The target was a C4-type zinc ribbon domain-containing protein from the FCB group.

Target sequence: MNKVMEKLISLHDLDVMISDLANKDISRQEKKLGLYPEAAVAELRKMRDQLASTIDRKHRDMYDRLAGHYGNAVVPVVNQRCSGCLTQLPTAFFASPDRNDQVVTCPSCGRFIYWCD

Starting nanobody binder, numbered sequentially along the chain: ELQLVESGGGLVQAGGSLTVSCAASGFTISYYNMGWSRQAPGKERELVAYIDMFGAITYEDTVKGRFTISRDNAKNTLYLQMNSLKPEDTAMYYCARFDLHSDFEWYWGQGTQVTVSG

Backbone model:
Amino acid sequence: MNKVMEKLISLHDLDVMISDLANKDISRQEKKLGLYPEAAVAELRKMRDQLASTIDRKHRDMYDRLAGHYGNAVVPVVNQRCSGCLTQLPTAFFASPDRNDQVVTCPSCGRFIYWCD
Amino acid sequence: ELQLVESGGGLVQAGGSLTVSCAASGFTISYYNMGWSRQAPGKERELVAYIDMFGAITYEDTVKGRFTISRDNAKNTLYLQMNSLKPEDTAMYYCARFDLHSDFEWYWGQGTQVTVSG
Repeated sequence: MNKVMEKLISLHDLDVMISDLANKDISRQEKKLGLYPEAAVAELRKMRDQLASTIDRKHRDMYDRLAGHYGNAVVPVVNQRCSGCLTQLPTAFFASPDRNDQVVTCPSCGRFIYWCD
Repeated sequence: ELQLVESGGGLVQAGGSLTVSCAASGFTISYYNMGWSRQAPGKERELVAYIDMFGAITYEDTVKGRFTISRDNAKNTLYLQMNSLKPEDTAMYYCARFDLHSDFEWYWGQGTQVTVSG
């Protein structure tokens, strides 16, 4: 898989984890163990910022705009469709064994798209 | 004022070549996802070539290997080189821009007619 695409997927995963923890109620047991969401969120944000700094400005800016507009910026292709907007992709997107070797965007919605195994 | 002005269409014989151009004004094409769509009479508009702002290119299957999308950033112009033209390629060809900076919508030009005879 393309290295920039790997980083974009990882950035998405971090943003999902940050969002999930920011909305999570914590148990009394977790509080007693010092497992407050704020500290975990702060660590994940540090990791996110470090990862984002390794992505060139053009890709990073596009990611942020897409995430701000749609709520996500990077989505898998499922059943020959962009899983973000559900538009069927042109057939050329599916025939290549190296389809994940470049950063690719959905021609309908502009999200970054990738293929799972 | 945002404008997409297509030119270079015309009549060409089957097997011939033609290049259509799209002059963009009011924005910089390299900051946008750009494409060419076509619409034949009685048919839906279809995207035939797409170049994103990172330079990744995608073609519809029926034109892959015959059509080449490119851009000249110095001239702020998008091109579609069409080779080995077939009567089925007869359509109005539209330049298209997708705005990821503000409105997340496609903007289309007025089109240029390509007619393939024979």

All structures and effects on binding were computational predictions, not measurements.

Trial 1. According to the prediction, mutating phenylalanine 54 to leucine made the binder worse at holding the target. Phe54, in CDR2, had rested against target Lys58, His59, Met62 and Phe112. The variant could not be placed reliably, suggesting that leucine covered this patch less well than the broad ring. The starting design remained the incumbent.

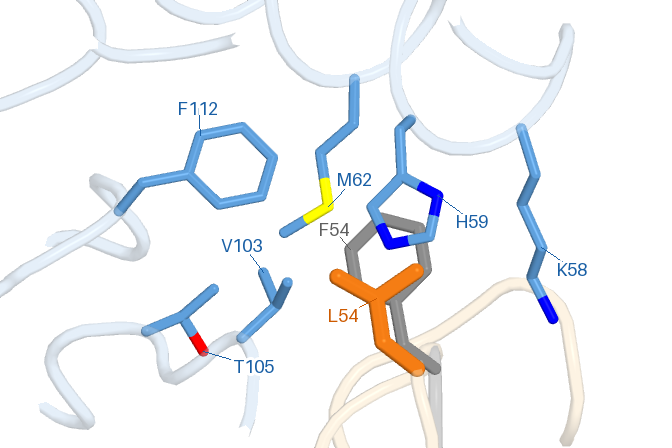
Phenylalanine 54 (gray) to leucine (orange), with target Lys58, His59, Met62 and Phe112 (blue). Throughout, dashed lines are the polar contacts of just the one model drawn; the text goes by what most predictions agree on, which may be fewer bonds.

Trial 2. After mutation of asparagine 33 to tyrosine, the binder was predicted to hold on more loosely than the incumbent. Asn33, in CDR1, had only grazed target Thr105 and Gly110. No dependable binding mode emerged, perhaps because the ring lacked room, and Asn33 stayed.

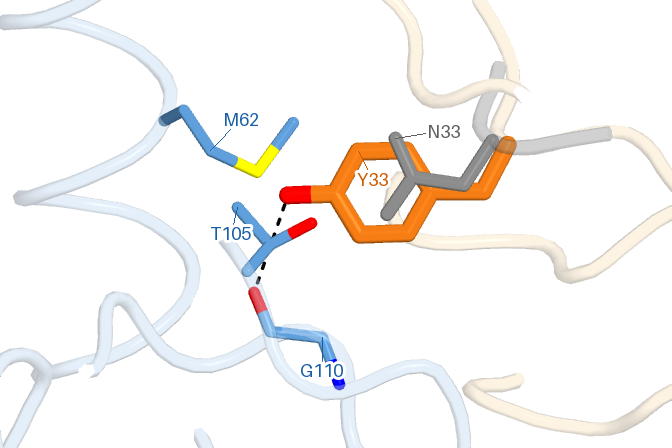
Asparagine 33 to tyrosine, beside target Met62, Thr105 and Gly110.

Trial 3. The binder was changed by serine 30 to isoleucine, tyrosine 50 to aspartate and phenylalanine 104 to arginine. Predicted binding was impaired. Tyr50 had hydrogen-bonded to target Thr105, Ser30's backbone to target Lys58, and Phe104 in CDR3 had lain against target Arg65, Leu66, His69 and Tyr70. Arginine might have repelled Arg65, but the rejected variant's placement was uncertain and no mutation was isolated.

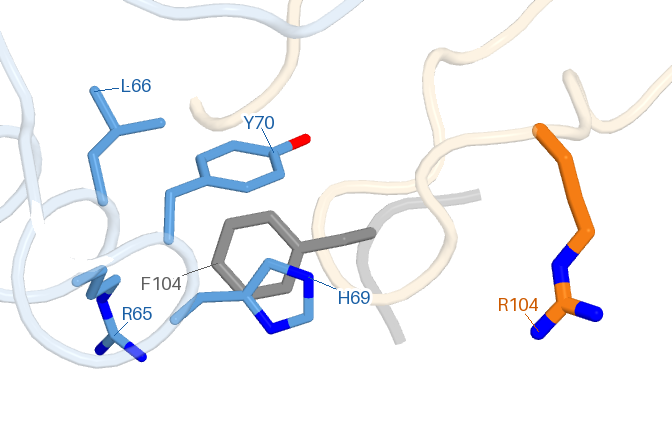
Phenylalanine 104 to arginine, with target Arg65, Leu66, His69 and Tyr70.

Trial 4. Introducing tyrosine 50 to arginine, phenylalanine 54 to aspartate and phenylalanine 104 to methionine lowered the computed affinity. These removed the rings that had covered target Pro107, Met62 and Leu66, respectively. Lost nonpolar packing plausibly explained why no convincing complex formed. The incumbent stood.

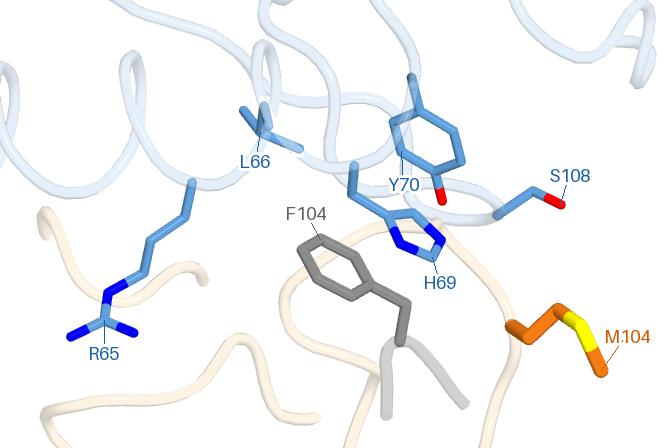
Phenylalanine 104 to methionine, with target Arg65, Leu66, His69 and Tyr70.

Trial 5. The mutation examined was aspartate 52 to serine: predicted binding worsened. Asp52, in CDR2, had hydrogen-bonded to target Thr105. Serine may have been too short to keep that bond, though the modelled complex was too uncertain to tell. Asp52 was retained.

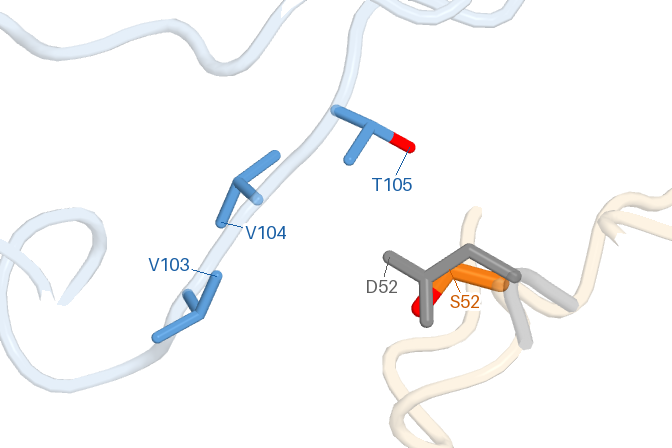
Aspartate 52 to serine, near target Val103, Val104 and Thr105.

Trial 6. The binder was altered by methionine 53 to proline, threonine 58 to asparagine and leucine 100 to phenylalanine. Its predicted grip loosened. Thr58 had touched target Phe93, Met53 and Leu100 had met target Met62, and Met53's backbone had bonded to target Lys58. Proline might have distorted CDR2, but with combined mutations and no reliable structure, the cause stayed open. The set was dropped.

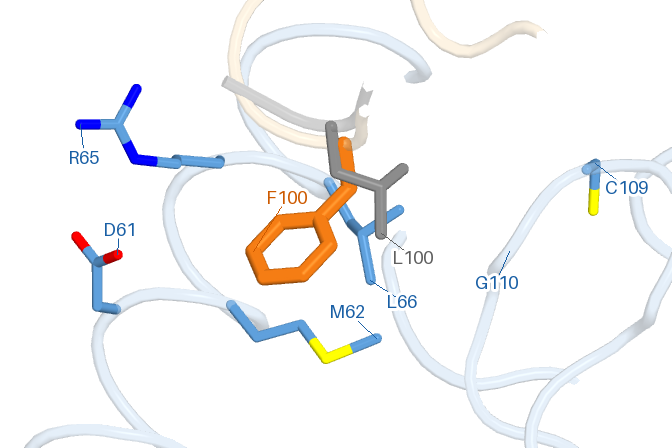
Leucine 100 to phenylalanine, among target Met62, Arg65, Leu66 and Gly110.

Trial 7. According to the prediction, leucine 100 to phenylalanine alone made the binder better at holding the target. In CDR3, Leu100 had contacted target Met62 and Gly110, whereas Phe100 contacted Met62 and Arg65. The flat ring probably fitted these long helical side chains better. This variant became the incumbent, casting suspicion on trial 6's other mutations.

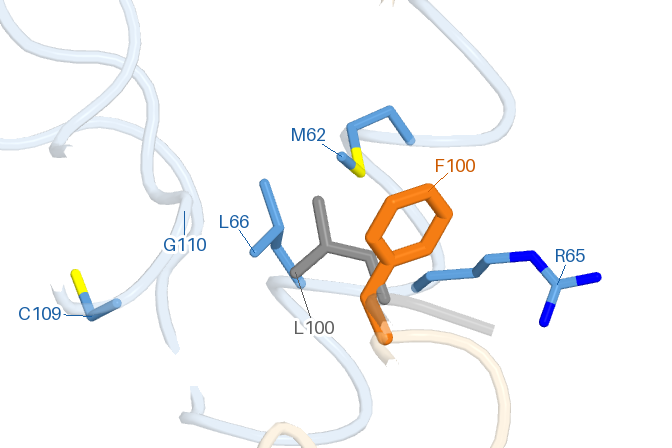
Leucine 100 to phenylalanine, with target Met62, Arg65 and Gly110.

Trial 8. After threonine 58 to leucine, the binder was predicted to hold on far more tightly than the incumbent. Leu58, in CDR2, kept the contact with target Phe93 and also reached Pro107. Nearby, binder Asp52 gained a hydrogen bond to the backbone of target Thr105, and binder Ala56 settled against target Val104. A hydrophobic side chain apparently suited this nonpolar patch better than threonine's hydroxyl. Leu58 was carried forward.

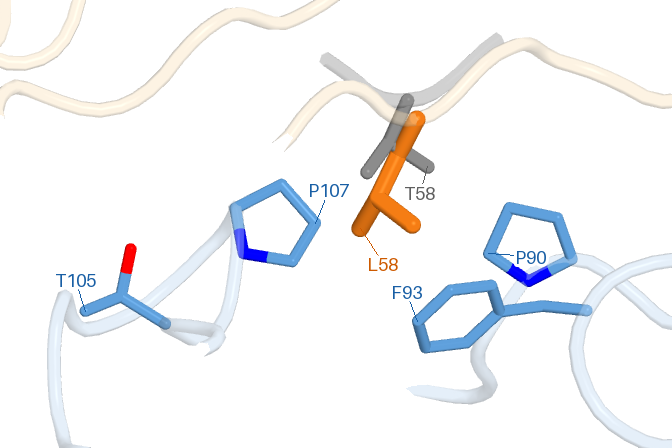
Threonine 58 to leucine, beside target Pro90, Phe93 and Pro107.

Trial 9. The binder was changed by alanine 56 to tyrosine, which impaired predicted binding. Tyr56 added target Phe93 and Gln102 to the existing Val104 contact. However, binder Leu58 traded target Pro107 for Pro90 and Ala92, while framework Asp61 lost its bond to the backbone of target Thr91 and framework Lys64 left target Ala92. The bulky ring seemed to gain contacts at its neighbours' expense. Ala56 stayed.

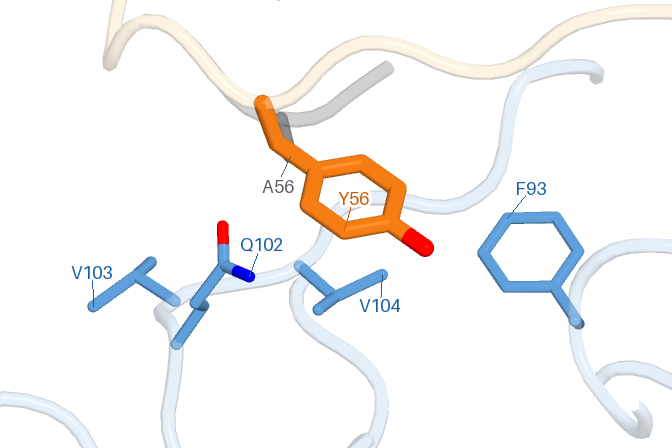
Alanine 56 to tyrosine, with target Phe93, Gln102 and Val104.

Trial 10. Introducing leucine 58 to tyrosine, histidine 101 to tryptophan and phenylalanine 104 to isoleucine sharply lowered the computed affinity. Leu58 had sat against target Phe93 and Pro107, and both CDR3 residues against target Arg65. The variant found no trustworthy placement and was discarded. Crowding at 58 or 101, or the lost ring at 104, could have contributed.

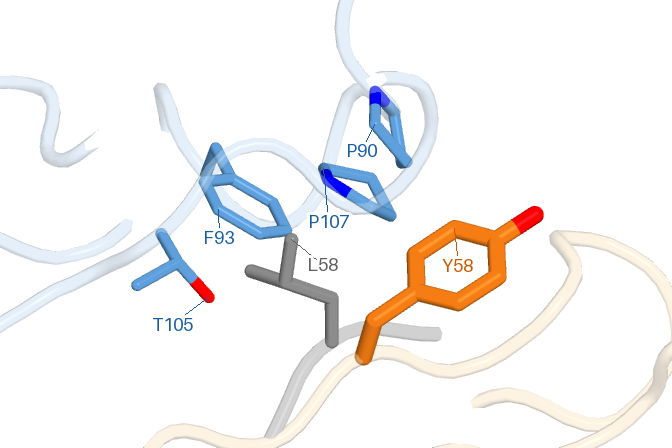
Leucine 58 to tyrosine, near target Pro90, Phe93 and Pro107.

Trial 11. Under examination were asparagine 33 to threonine, methionine 53 to proline and alanine 56 to glycine: predicted binding worsened greatly. Asn33 had made only glancing contact, but Met53 had leaned on target Lys58 and Met62, and Ala56 on target Val104. Rigid proline and flexible glycine may have reshaped CDR2, though no credible complex was available to check. The incumbent remained.

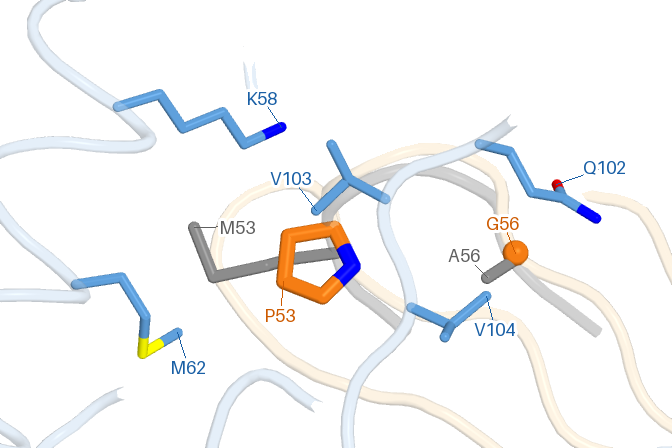
Methionine 53 to proline and alanine 56 to glycine, with target Lys58, Met62 and Val104.

Trial 12. The binder was altered by aspartate 52 to asparagine, leucine 58 to alanine and histidine 101 to aspartate. Its predicted grip stayed about the same. Asn52 still bonded to target Thr105 but switched its backbone partner from Thr105 to Val103. Asp101 formed a salt bridge with target Arg65, which histidine had merely rested against. Ala58 kept target Phe93 but lost Pro107, and binder Phe100 left Arg65. Polar gains may have offset lost packing. The incumbent was kept.

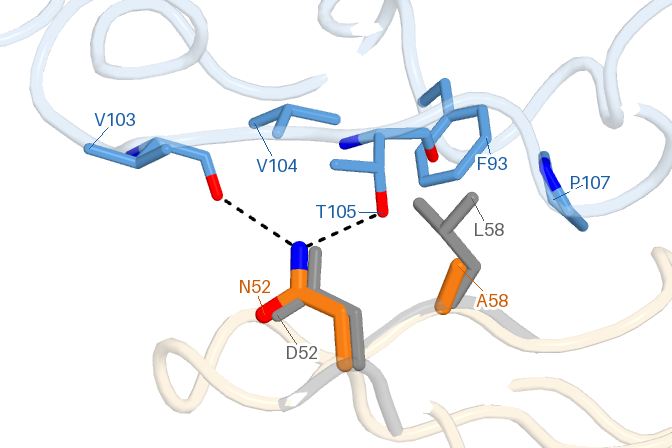
Aspartate 52 to asparagine and leucine 58 to alanine, with target Phe93, Val103, Thr105 and Pro107.

Trial 13. According to the prediction, leucine 58 to asparagine made the binder far worse at holding the target. Asn58 touched target Phe93 but not Pro107, and binder Ala56 parted from target Val104. Since alanine had been tolerated, albeit alongside other mutations, polarity may have mattered as well as reach. Leu58 stayed.

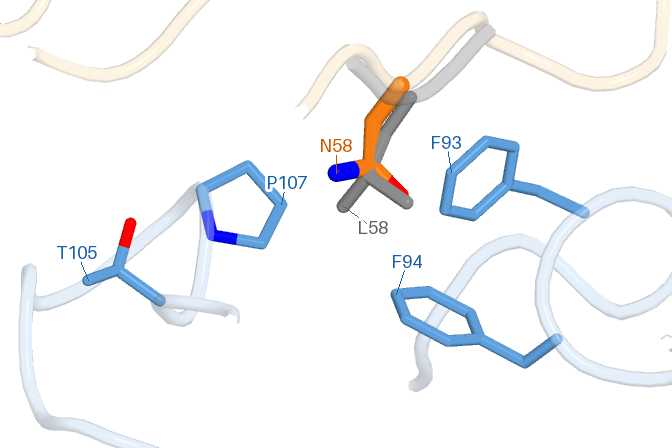
Leucine 58 to asparagine, beside target Phe93, Phe94 and Pro107.

Trial 14. After phenylalanine 54 to lysine, the binder was predicted to hold on far more loosely than the incumbent. The ring had nestled among target Lys58, His59, Met62, Thr105 and Phe112, whereas the variant had no well-defined position. As with leucine, losing the ring probably hurt, and a positive charge near Lys58 may have added repulsion. Phe54 was retained.

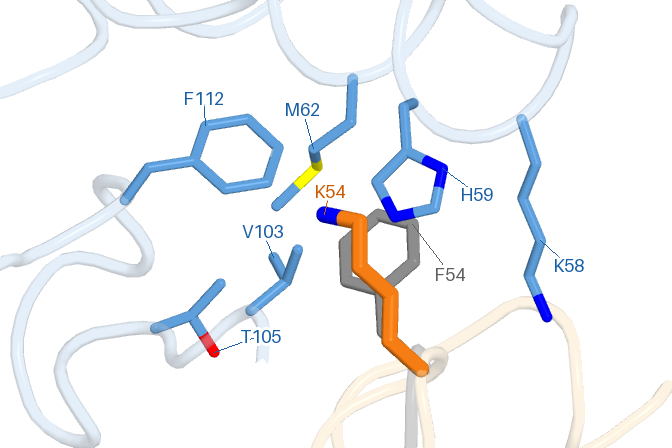
Phenylalanine 54 to lysine, with target Lys58, His59, Met62 and Phe112.

Trial 15. The binder was changed by tyrosine 31 to aspartate, aspartate 52 to asparagine and histidine 101 to aspartate. Predicted binding was enhanced. Asn52, whose amide can donate hydrogen bonds, again engaged the backbone of target Val103, and Asp101 again paired with target Arg65. In CDR1, Asp31 brushed target Lys58, where tyrosine had lacked a steady partner. Binder Leu58 gained target Pro90, while binder Phe54 lost target Thr105. Better polar matching probably helped, though no single mutation could be credited. This became the incumbent.

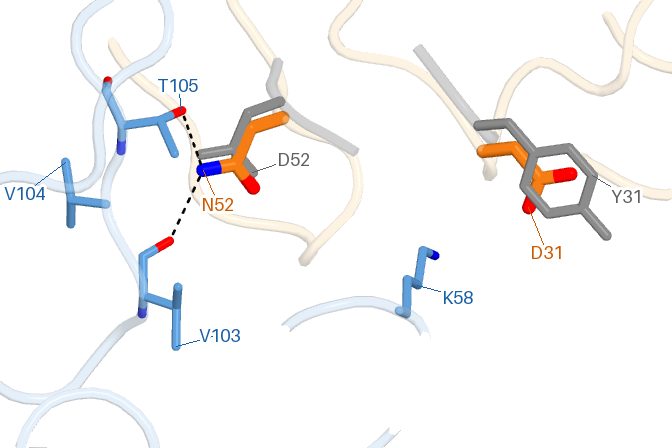
Aspartate 52 to asparagine and tyrosine 31 to aspartate, with target Lys58, Val103 and Thr105.

Trial 16. Introducing aspartate 31 to tyrosine, methionine 53 to glutamate and aspartate 103 to serine greatly lowered the expected affinity. Glu53 kept its contacts with target Lys58 but formed no salt bridge and lost target Met62. The aspartates' faint contacts with target Lys58 and His69 vanished, and binder Leu58 left target Pro90. Binder Phe100 gained target Leu66 and Gly110, apparently too little compensation. The individual effects were inseparable, and the set was rejected.

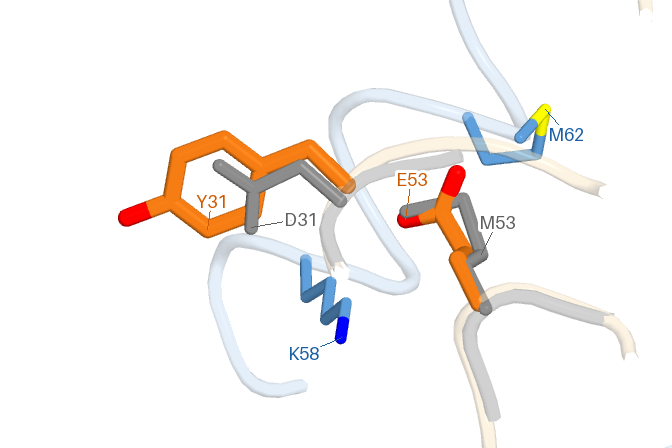
Methionine 53 to glutamate and aspartate 31 to tyrosine, near target Lys58 and Met62.

Trial 17. The mutations examined were asparagine 52 to leucine, phenylalanine 54 to methionine and tryptophan 106 to phenylalanine: predicted binding worsened greatly. Leucine could not reproduce Asn52's hydrogen bonds, methionine lacked Phe54's ring, and phenylalanine lacked the indole NH that probably bonded Trp106, in CDR3, to the backbone of target Pro107. Any of these could have mattered. The variant could not be positioned with confidence and was dropped.

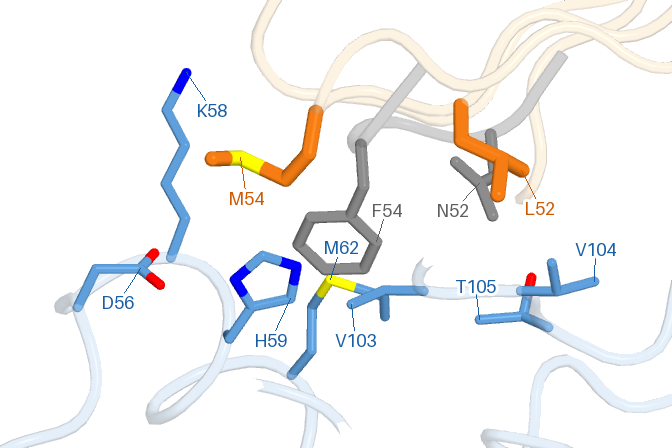
Phenylalanine 54 to methionine and asparagine 52 to leucine, with target Lys58, Met62, Val103 and Thr105.

The best design came from trial 15 and was predicted to bind far better than the start. It carried tyrosine 31 to aspartate, aspartate 52 to asparagine, threonine 58 to leucine, leucine 100 to phenylalanine and histidine 101 to aspartate.

Final sequence: ELQLVESGGGLVQAGGSLTVSCAASGFTISDYNMGWSRQAPGKERELVAYINMFGAILYEDTVKGRFTISRDNAKNTLYLQMNSLKPEDTAMYYCARFDFDSDFEWYWGQGTQVTVSG

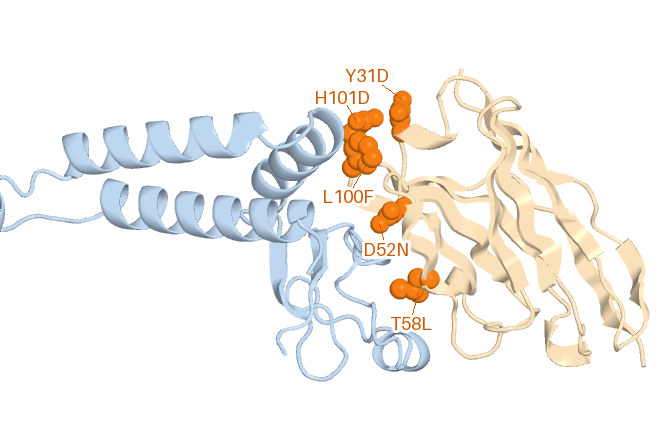
The final complex, with the target pale blue, the binder pale orange and side chains differing from the start as orange spheres.

The predictions most clearly favored hydrophobic anchors on the binder: Phe54 against target Met62 and Phe112, Leu58 against target Pro90 and Phe93, and Phe100 against target Met62 and Arg65. Binder Met53, Tyr50, Phe104 and Trp106 also lined the interface, though they were only varied in combination. Likewise as a group, the predictions favored Asn52 bonding to target Val103 and Thr105, Asp101 opposite target Arg65, and Asp31 near target Lys58. They disfavored tyrosine at binder positions 33 and 56, serine at 52, loss of the ring at 54, polar side chains at 58 and, less certainly, proline or glutamate at 53.